# Side-chain swaps in a nanobody against a Leptospira nucleotidyltransferase domain protein

The target was a nucleotidyltransferase domain protein from Leptospira.

Target sequence: MFPLSKNQILTQLKDDKAILSHFGVAQIGLFGSFVRDESNENSDIDILVEFLPEQKTFRNYMDLKIYLEDSFHRKIDLVIKDSLKVRIKDQILSEAVYAA

Starting nanobody, numbered sequentially along the chain: QVQLQESGGGLVQAGGSLRLSCAASGTIFSGDDMGWYRQAPGKERELVAGITSDGRKEYADSVKSRFTISRDNAKNTVYLQMNSLKPEDTAVYYCAALRRYRVVGGYWGQGTQVTVSS

This is the structural model for those sequences.
Amino acid sequence: MFPLSKNQILTQLKDDKAILSHFGVAQIGLFGSFVRDESNENSDIDILVEFLPEQKTFRNYMDLKIYLEDSFHRKIDLVIKDSLKVRIKDQILSEAVYAA
Amino acid sequence: QVQLQESGGGLVQAGGSLRLSCAASGTIFSGDDMGWYRQAPGKERELVAGITSDGRKEYADSVKSRFTISRDNAKNTVYLQMNSLKPEDTAVYYCAALRRYRVVGGYWGQGTQVTVSS
């Protein structure tokens, strides 16, 4: 049995880098329960994204969200890095793992 | 936290018109980007139209010049005016929002069926 894991998600994102660039993605990473090894079969996947300049558009965001949900068959909480409020930003950035 | 409620769908003959509405709830609508996606049976959900918080509009090529998106920030509502409807426009239409302020994220409505008969 091959449950969805942190490493599986990160490997997929790394492998999809060319596809993700068509959505204007500059960097993409994982945070939340999957990074903390607290996920289960029903956990949402928390994705942190940074778009290239001028690529932070409604279409790119929503199309990326659709793509990721289709890829992982899970709800994606897609968070834009530069939209984070100071209060929660340090917490999320401290735990985030980027697909390199 | 963001709830989107679509209305205005239904059955219409080819060449006809419909106007979809999407009422958004939440603390800040004027800072959100809004839009419409659609999904026909057996197809992926695709962009129809988008409108930024400052009013810039985008359309799928297949609907350009026939559909018009607009927003009324006082009513927290986004509209899709659909003219010259074709059978190919038959789909479930989903309101979508990208909240860019406070609780940032993307949200979907439950969808409204549009059926265009020949």

All structures and binding effects described here were predicted by computation, and none was measured in a laboratory.

## Step 1: p.Tyr101Ser, p.Arg102Ser and p.Gly106Leu

In the binder's CDR3 loop, Tyr101 had no steady target contact, Arg102 grazed target Lys85, and the Gly106 backbone hydrogen-bonded to target Tyr61. Should these swaps be made, the prediction ran, recognition of the target would deteriorate sharply. No reliable pose emerged to show which swap was responsible, and the starting nanobody remained the working design.

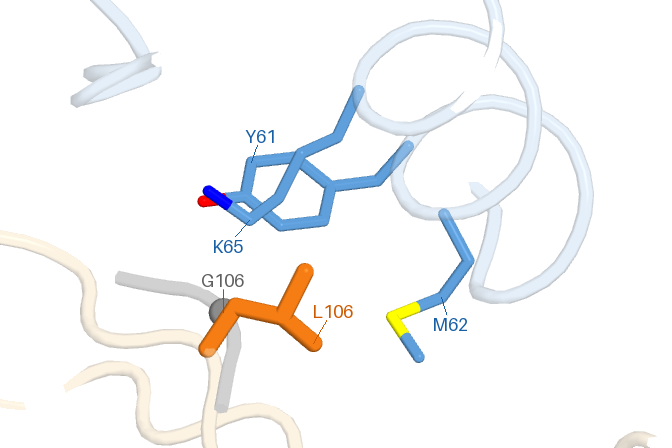
The p.Gly106Leu swap is shown with target Tyr61, Met62 and Lys65, the old residue in gray, the new in orange and the target's in blue. Dashes in these pictures mark polar contacts in a single prediction; the description keeps to bonds found in a majority of the models.

## Step 2: p.Gly50Asp, p.Arg102Pro and p.Gly106Ser

Binder Arg102 and Gly106 changed again, along with CDR2 Gly50, which brushed target Phe58. When assessed, the variant outperformed the working design in predicted binding and replaced it.

Asp50 packed against target Phe58, Ser106 met Met62 and Lys65 on the same target helix, and Pro102 lightly touched target Ser83 and Lys85. Short side chains may have filled space that the glycines left empty, offsetting packing lost at binder Arg45, Glu58 and Ala96, although no swap could be credited alone.

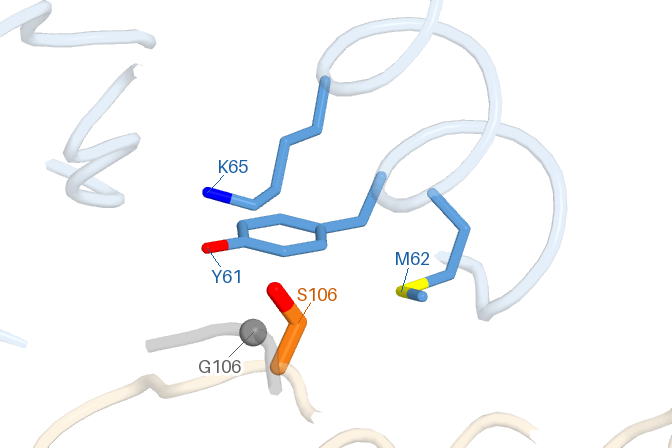
The p.Gly106Ser swap is shown with target Tyr61, Met62 and Lys65.

## Step 3: p.Ser106Leu

Binder Ser106, resting against target Met62 and Lys65, became leucine. Next to the working design, the variant was predicted to bind far worse. It found no dependable pose, suggesting that the space beside the target helix was too tight for a bulky, branched side chain.

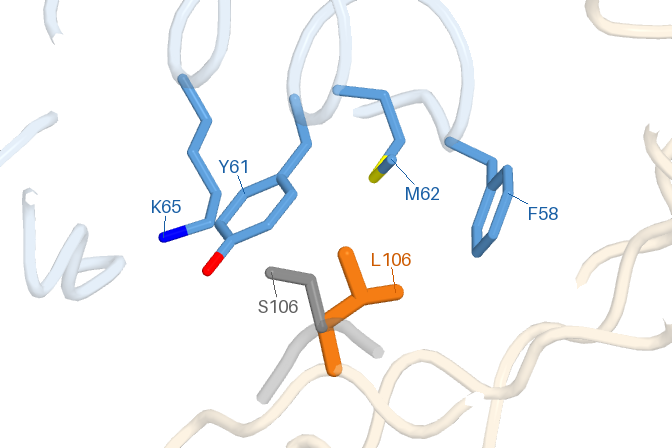
The p.Ser106Leu swap appears beside target Phe58, Tyr61, Met62 and Lys65.

## Step 4: p.Gly35Leu, p.Asp50Gln and p.Ser106Gly

Gly35 in CDR1 skimmed target Phe58, Asp50 packed against that ring, and Ser106 met target Met62 and Lys65. These swaps gave what was, by prediction, a much poorer binder than the working design, with no settled pose. Glycine at 106 had been tolerated in the starting design, so crowding around target Phe58 was a plausible, untested cause.

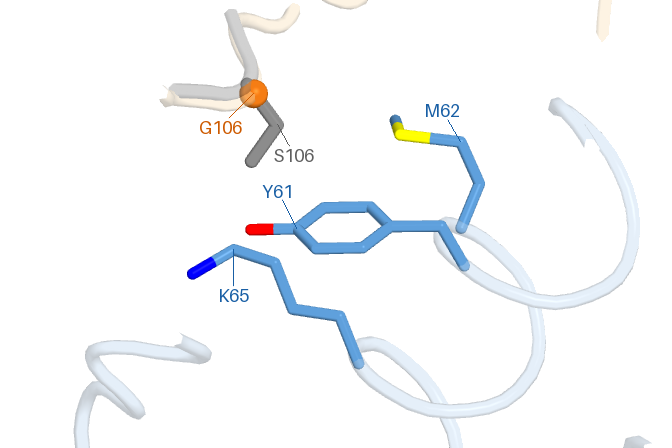
The p.Ser106Gly swap is laid onto the earlier pose, near target Tyr61, Met62 and Lys65.

## Step 5: p.Asp33Leu, p.Leu98Phe and p.Ser106Lys

Binder Asp33 lay against target Phe58, Leu98 against target Phe58 and Tyr61, and Ser106 against target Met62 and Lys65. All told, the variant was computed to bind far more weakly.

The nanobody adopted a different pose. Leu33 met target Ala18 and Ile19, Phe98 met target Ile19, His22, Phe23 and Tyr67, and Lys106 formed a salt bridge with target Asp16. The new side chains probably fitted the original site poorly.

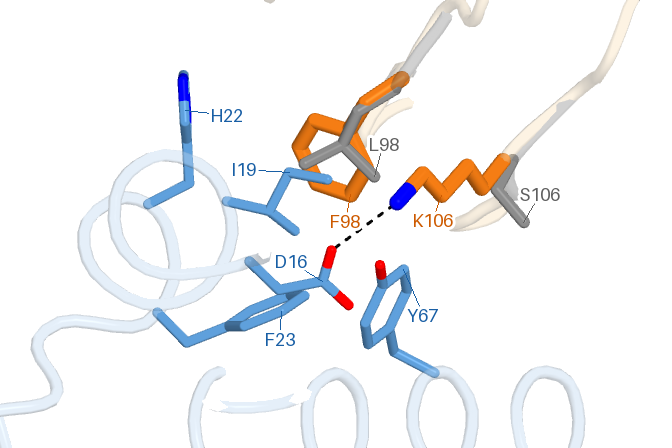
The p.Leu98Phe and p.Ser106Lys swaps appear with target Asp16, Ile19, His22, Phe23 and Tyr67, the old binder laid onto the new pose.

## Step 6: p.Gly35Lys, p.Ala96Leu and p.Pro102Phe

These binder residues made only glancing contacts: Gly35 with target Phe58, Ala96 with target Phe58 and Met62, and Pro102 with target Ser83 and Lys85. Should all three be swapped, recognition was expected to deteriorate severely. No credible pose remained, perhaps because the small residues had been leaving room for the target to approach.

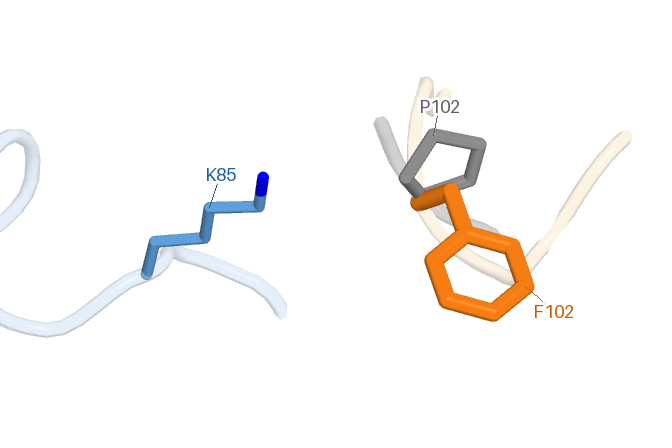
The p.Pro102Phe swap is laid onto the earlier pose, beside target Lys85.

## Step 7: p.Val104Thr

Val104 in CDR3 packed against target Tyr61 and Ile80. On assessment, the threonine variant far outperformed the working design in modelled binding and was carried forward.

Thr104 kept both contacts, added target Val79 and hydrogen-bonded to the backbone of target Ile80. Threonine resembles valine in shape but carries a hydroxyl in place of one methyl, which probably anchored the loop to the target strand without sacrificing fit. Nearby, binder Tyr101 gained packing against target Lys85, and Pro102 a backbone-to-backbone hydrogen bond with it. Binder Glu58 also regained packing against target Arg59.

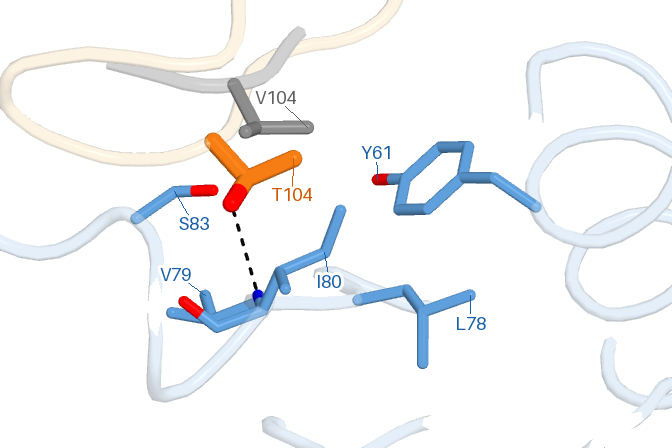
The p.Val104Thr swap is shown with target Tyr61, Leu78, Val79, Ile80 and Ser83.

## Step 8: p.Asp50Gly, p.Leu98Phe and p.Pro102Thr

Binder Asp50 and Leu98 both touched target Phe58, Leu98 also met target Tyr61, and Pro102 engaged target Lys85. With these swaps, the model indicated a much poorer binder than the working design. No trustworthy pose was obtained, so the effects of removing a side chain, adding a ring and loosening the loop could not be separated.

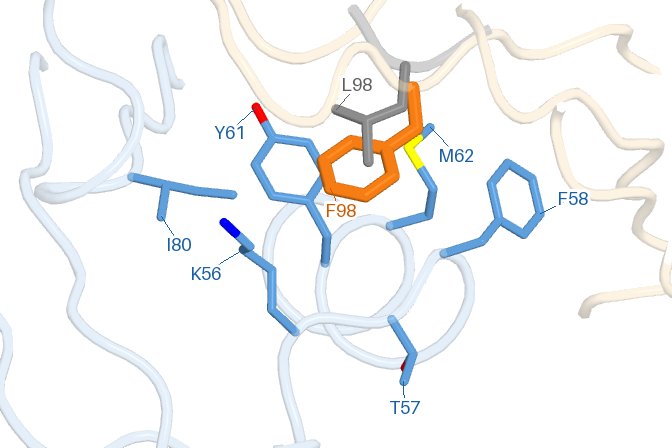
The p.Leu98Phe swap appears among target residues including Phe58, Tyr61, Met62 and Ile80.

## Step 9: p.Leu98Lys, p.Pro102Ser and p.Thr104Asp

Binder Leu98 lay against target Phe58 and Tyr61, Pro102 against target Lys85, and Thr104 against target Tyr61, Val79 and Ile80. All told, predicted binding was far weaker.

Lys98 still reached both rings, but Ser102 and Asp104 had no stable contacts, and binder Glu58, Arg100 and Tyr101 lost interactions too. Placing charges against a largely nonpolar surface probably carried a cost, since charged groups give up water reluctantly.

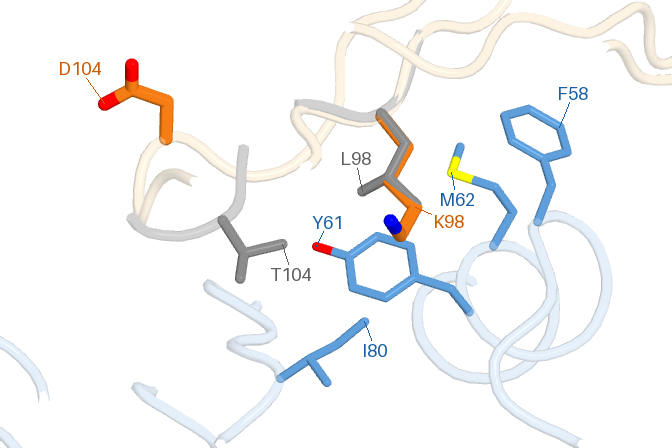
The p.Thr104Asp and p.Leu98Lys swaps appear with target Phe58, Tyr61, Met62 and Ile80, the old binder laid onto the new pose.

## Step 10: p.Glu58Phe

Binder Glu58 in CDR2 packed against target Arg59 and formed a salt bridge with it. Should it become phenylalanine, recognition was predicted to continue essentially unaltered. The ring found no lasting partner, and the swap was not kept. The salt bridge apparently contributed little, as is common for charge pairs exposed to water.

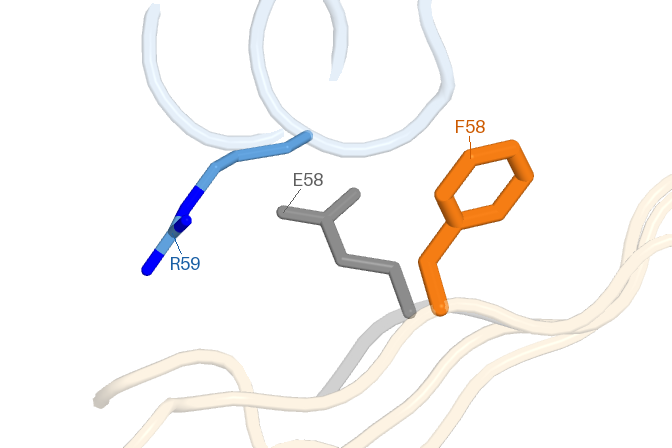
The binder's p.Glu58Phe swap is shown beside target Arg59.

## Step 11: p.Arg100Leu

Arg100 in CDR3 hydrogen-bonded to the backbone of target Lys56. Assessed computationally, the leucine variant performed much like the working design, which was retained. Leu100 only grazed target Ile80 and Ser83, and binder Tyr37 lost its packing against target Phe58. Removing a positive charge near the target lysine may have balanced the lost contacts.

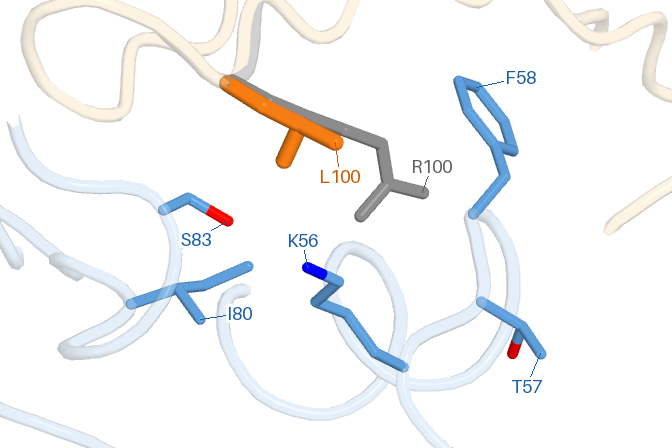
The p.Arg100Leu swap appears with target Lys56, Thr57, Phe58, Ile80 and Ser83.

## Step 12: p.Arg100Tyr, p.Val103Ile and p.Gly105Ser

Binder Arg100 bonded to target Lys56, Val103 touched target Val79, Leu84 and Ile88, and Gly105 had no steady partner. Next to the working design, this variant was predicted to bind better, and all three swaps were adopted.

Tyr100 packed against target Lys56 and Ile80, Ile103 kept the valine's partners, and Ser105 made no stable contact, while binder Ser106 lost a contact with target Tyr61. The ring and the extra carbon of isoleucine may have covered nonpolar surface more fully, but their contributions were not isolated.

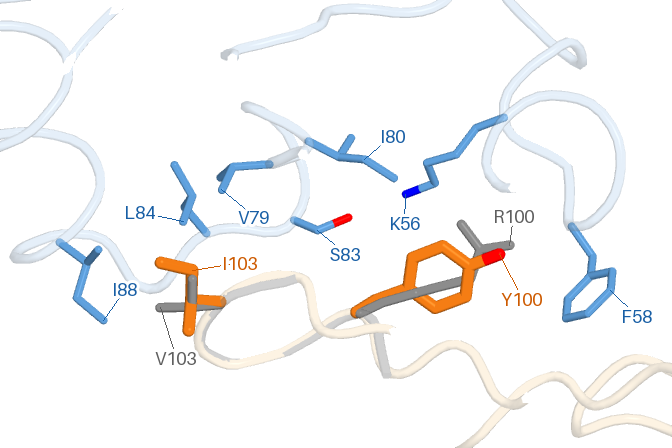
The p.Arg100Tyr and p.Val103Ile swaps are shown with target residues including Lys56, Val79, Ile80, Leu84 and Ile88.

## Step 13: p.Leu98Phe

Binder Leu98, seated against target Phe58 and Tyr61, was now swapped alone. Phenylalanine here made for a far poorer predicted binder than the working design. Phe98 kept both partners and added target Ile80, so the contacts did not explain the loss. The larger, flat ring may have suited the space less well than leucine, which could also have contributed in steps 5 and 8.

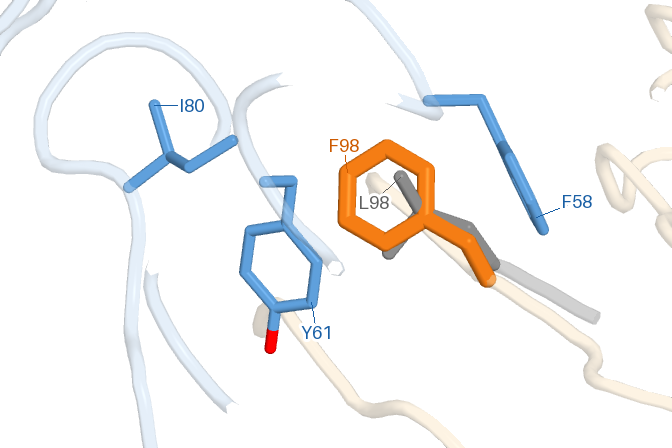
The p.Leu98Phe swap appears beside target Phe58, Tyr61 and Ile80.

## Step 14: p.Glu58Asp, p.Leu98Ala and p.Ser106Asn

Binder Glu58 paired with target Arg59, Leu98 met target Phe58 and Tyr61, and Ser106 met target Met62 and Lys65. All told, the variant bound more weakly in the model.

Asp58 preserved the salt bridge, Ala98 still touched both rings, and Asn106 added packing and a hydrogen bond with target Tyr61, but binder Tyr100 lost target Lys56. Alanine possibly underfilled the space left by leucine, though the other swaps could have shared the cost.

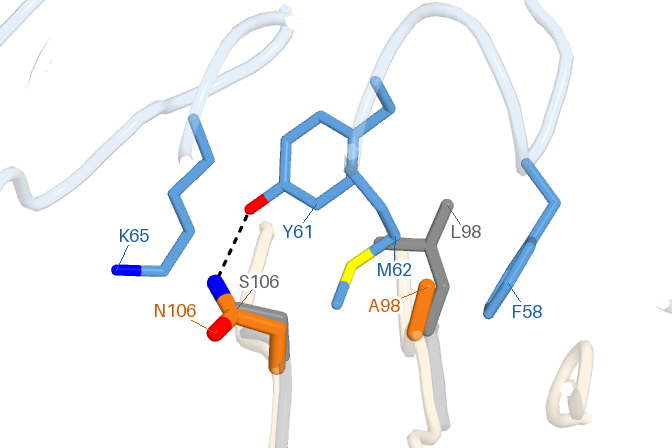
The p.Ser106Asn and p.Leu98Ala swaps are shown with target Phe58, Tyr61, Met62 and Lys65.

## Step 15: p.Asp33Thr, p.Met34Ile and p.Ser106Arg

Asp33 and Met34 in CDR1 lightly touched target Phe58, while Ser106 lay against target Met62 and Lys65. Should these swaps be made, recognition was expected to deteriorate greatly. No convincing pose formed. A long, positive arginine beside target Lys65 was a likely burden, although the CDR1 swaps could not be excluded.

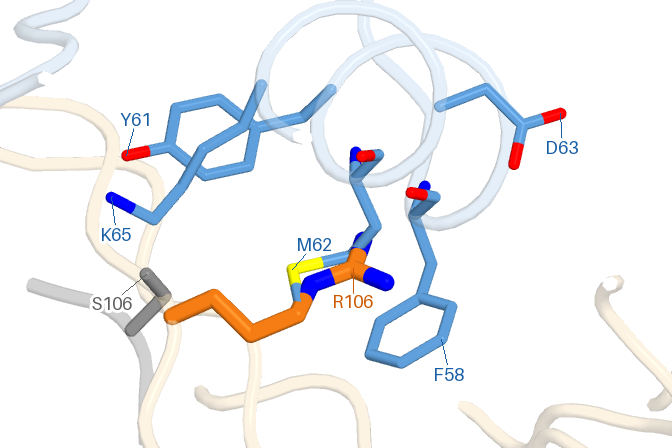
The p.Ser106Arg swap is laid onto the earlier pose, near target residues including Tyr61, Met62 and Lys65.

## Step 16: p.Pro102Gly

Binder Pro102 packed against target Lys85 and shared a backbone hydrogen bond with it. When assessed, the glycine variant underperformed the working design in predicted binding.

The hydrogen bond survived, but the packing did not. Binder Tyr101, Ile103 and Ser106 also lost target Lys85, Ile88 and Lys65, respectively, and binder Glu44 approached the like-charged target Asp70. Proline's constrained ring had probably helped hold CDR3 in shape.

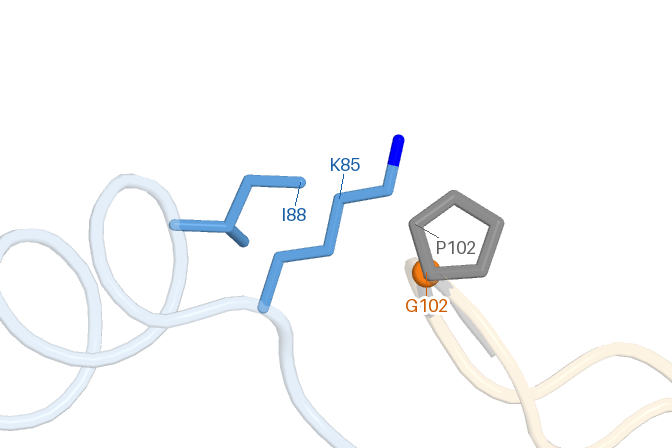
The p.Pro102Gly swap appears with target Lys85 and Ile88.

## Step 17: p.Gly35Ser, p.Tyr59Trp and p.Tyr100Gly

Binder Gly35 and Tyr59 skimmed target Phe58 and Arg59, respectively, and Tyr100 rested on target Lys56 and Ile80. Next to the working design, the variant was modelled to bind far worse, and it could not be placed reliably. Losing the Tyr100 ring or crowding the target helix might each have contributed.

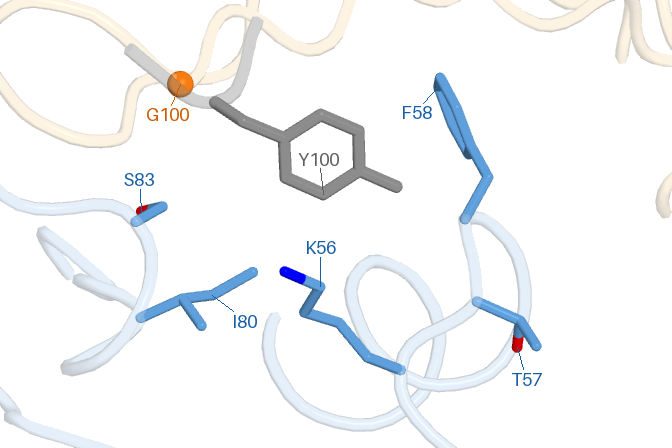
The p.Tyr100Gly swap is shown with target Lys56, Thr57, Phe58, Ile80 and Ser83.

## Step 18: p.Pro102Leu

Binder Pro102, the partner of target Lys85, became leucine. The prediction was a poorer binder than the working design. Leu102 kept both the hydrogen bond and the packing, yet binder Ile103 again lost target Ile88. Together with the glycine result, this suggested that proline mattered chiefly for loop shape.

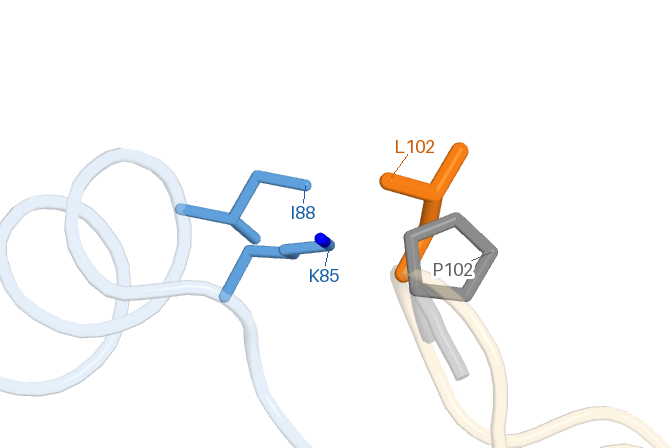
The p.Pro102Leu swap appears with target Lys85 and Ile88.

## Step 19: p.Gly31Phe

Gly31 in CDR1 had no persistent target contact. All told, the phenylalanine variant was predicted to bind about the same, and it was not kept. Phe31 likewise found no partner, presumably because it lay outside the interface.

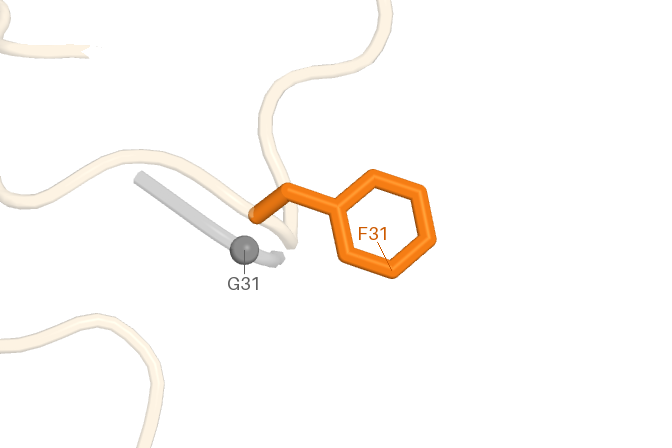
The p.Gly31Phe swap is shown with no target residue close enough to draw.

## The final design and what the target favored

The best design came from step 12 and carried p.Gly50Asp, p.Arg100Tyr, p.Arg102Pro, p.Val103Ile, p.Val104Thr, p.Gly105Ser and p.Gly106Ser. It was predicted to bind far better than the starting nanobody, through a confidently modelled interface.

Final sequence: QVQLQESGGGLVQAGGSLRLSCAASGTIFSGDDMGWYRQAPGKERELVADITSDGRKEYADSVKSRFTISRDNAKNTVYLQMNSLKPEDTAVYYCAALRYYPITSSYWGQGTQVTVSS

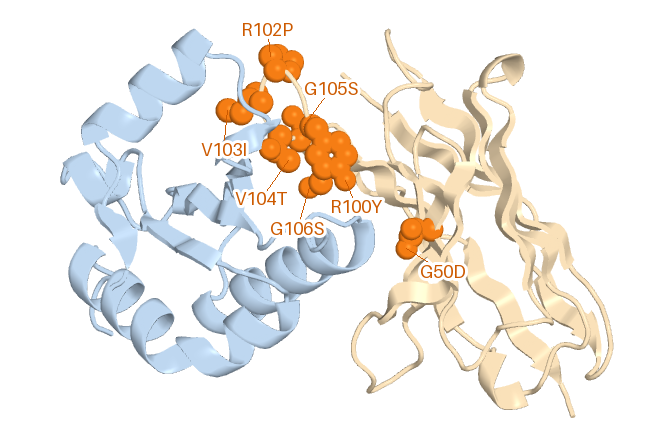
The final complex is shown with the target in pale blue, the binder in pale orange and side chains that differ from the start as orange spheres.

The predictions favored a binder that covered two largely nonpolar surfaces. The first was the target helix bearing Phe58, Tyr61, Met62 and Ile66. Binder framework residues Tyr37, Leu47 and Trp108, never varied, packed there alongside Asp50, Leu98 and Ser106, with Tyr37 also hydrogen-bonding to target Asp63. A medium aliphatic side chain was preferred at binder position 98, and a small one at 106.

The second surface, from target Val79 to Ile88, was held by CDR3. The clearest single gain came from threonine at 104, which combined compact packing with a hydrogen bond to the target backbone. Proline was favored at 102, accompanied by aromatic residues at 100 and 101 and a branched aliphatic one at 103.

The predictions disfavored phenylalanine at binder position 98, leucine at 106, and glycine or leucine at 102. Less certainly, because they arose only in combinations, they also disfavored charges at 98, 104 or 106 and enlargement of Gly35. Binder positions 31 and 58 tolerated phenylalanine without benefit. Overall, close fit and a well-shaped CDR3 appeared to matter more than added bulk or salt bridges.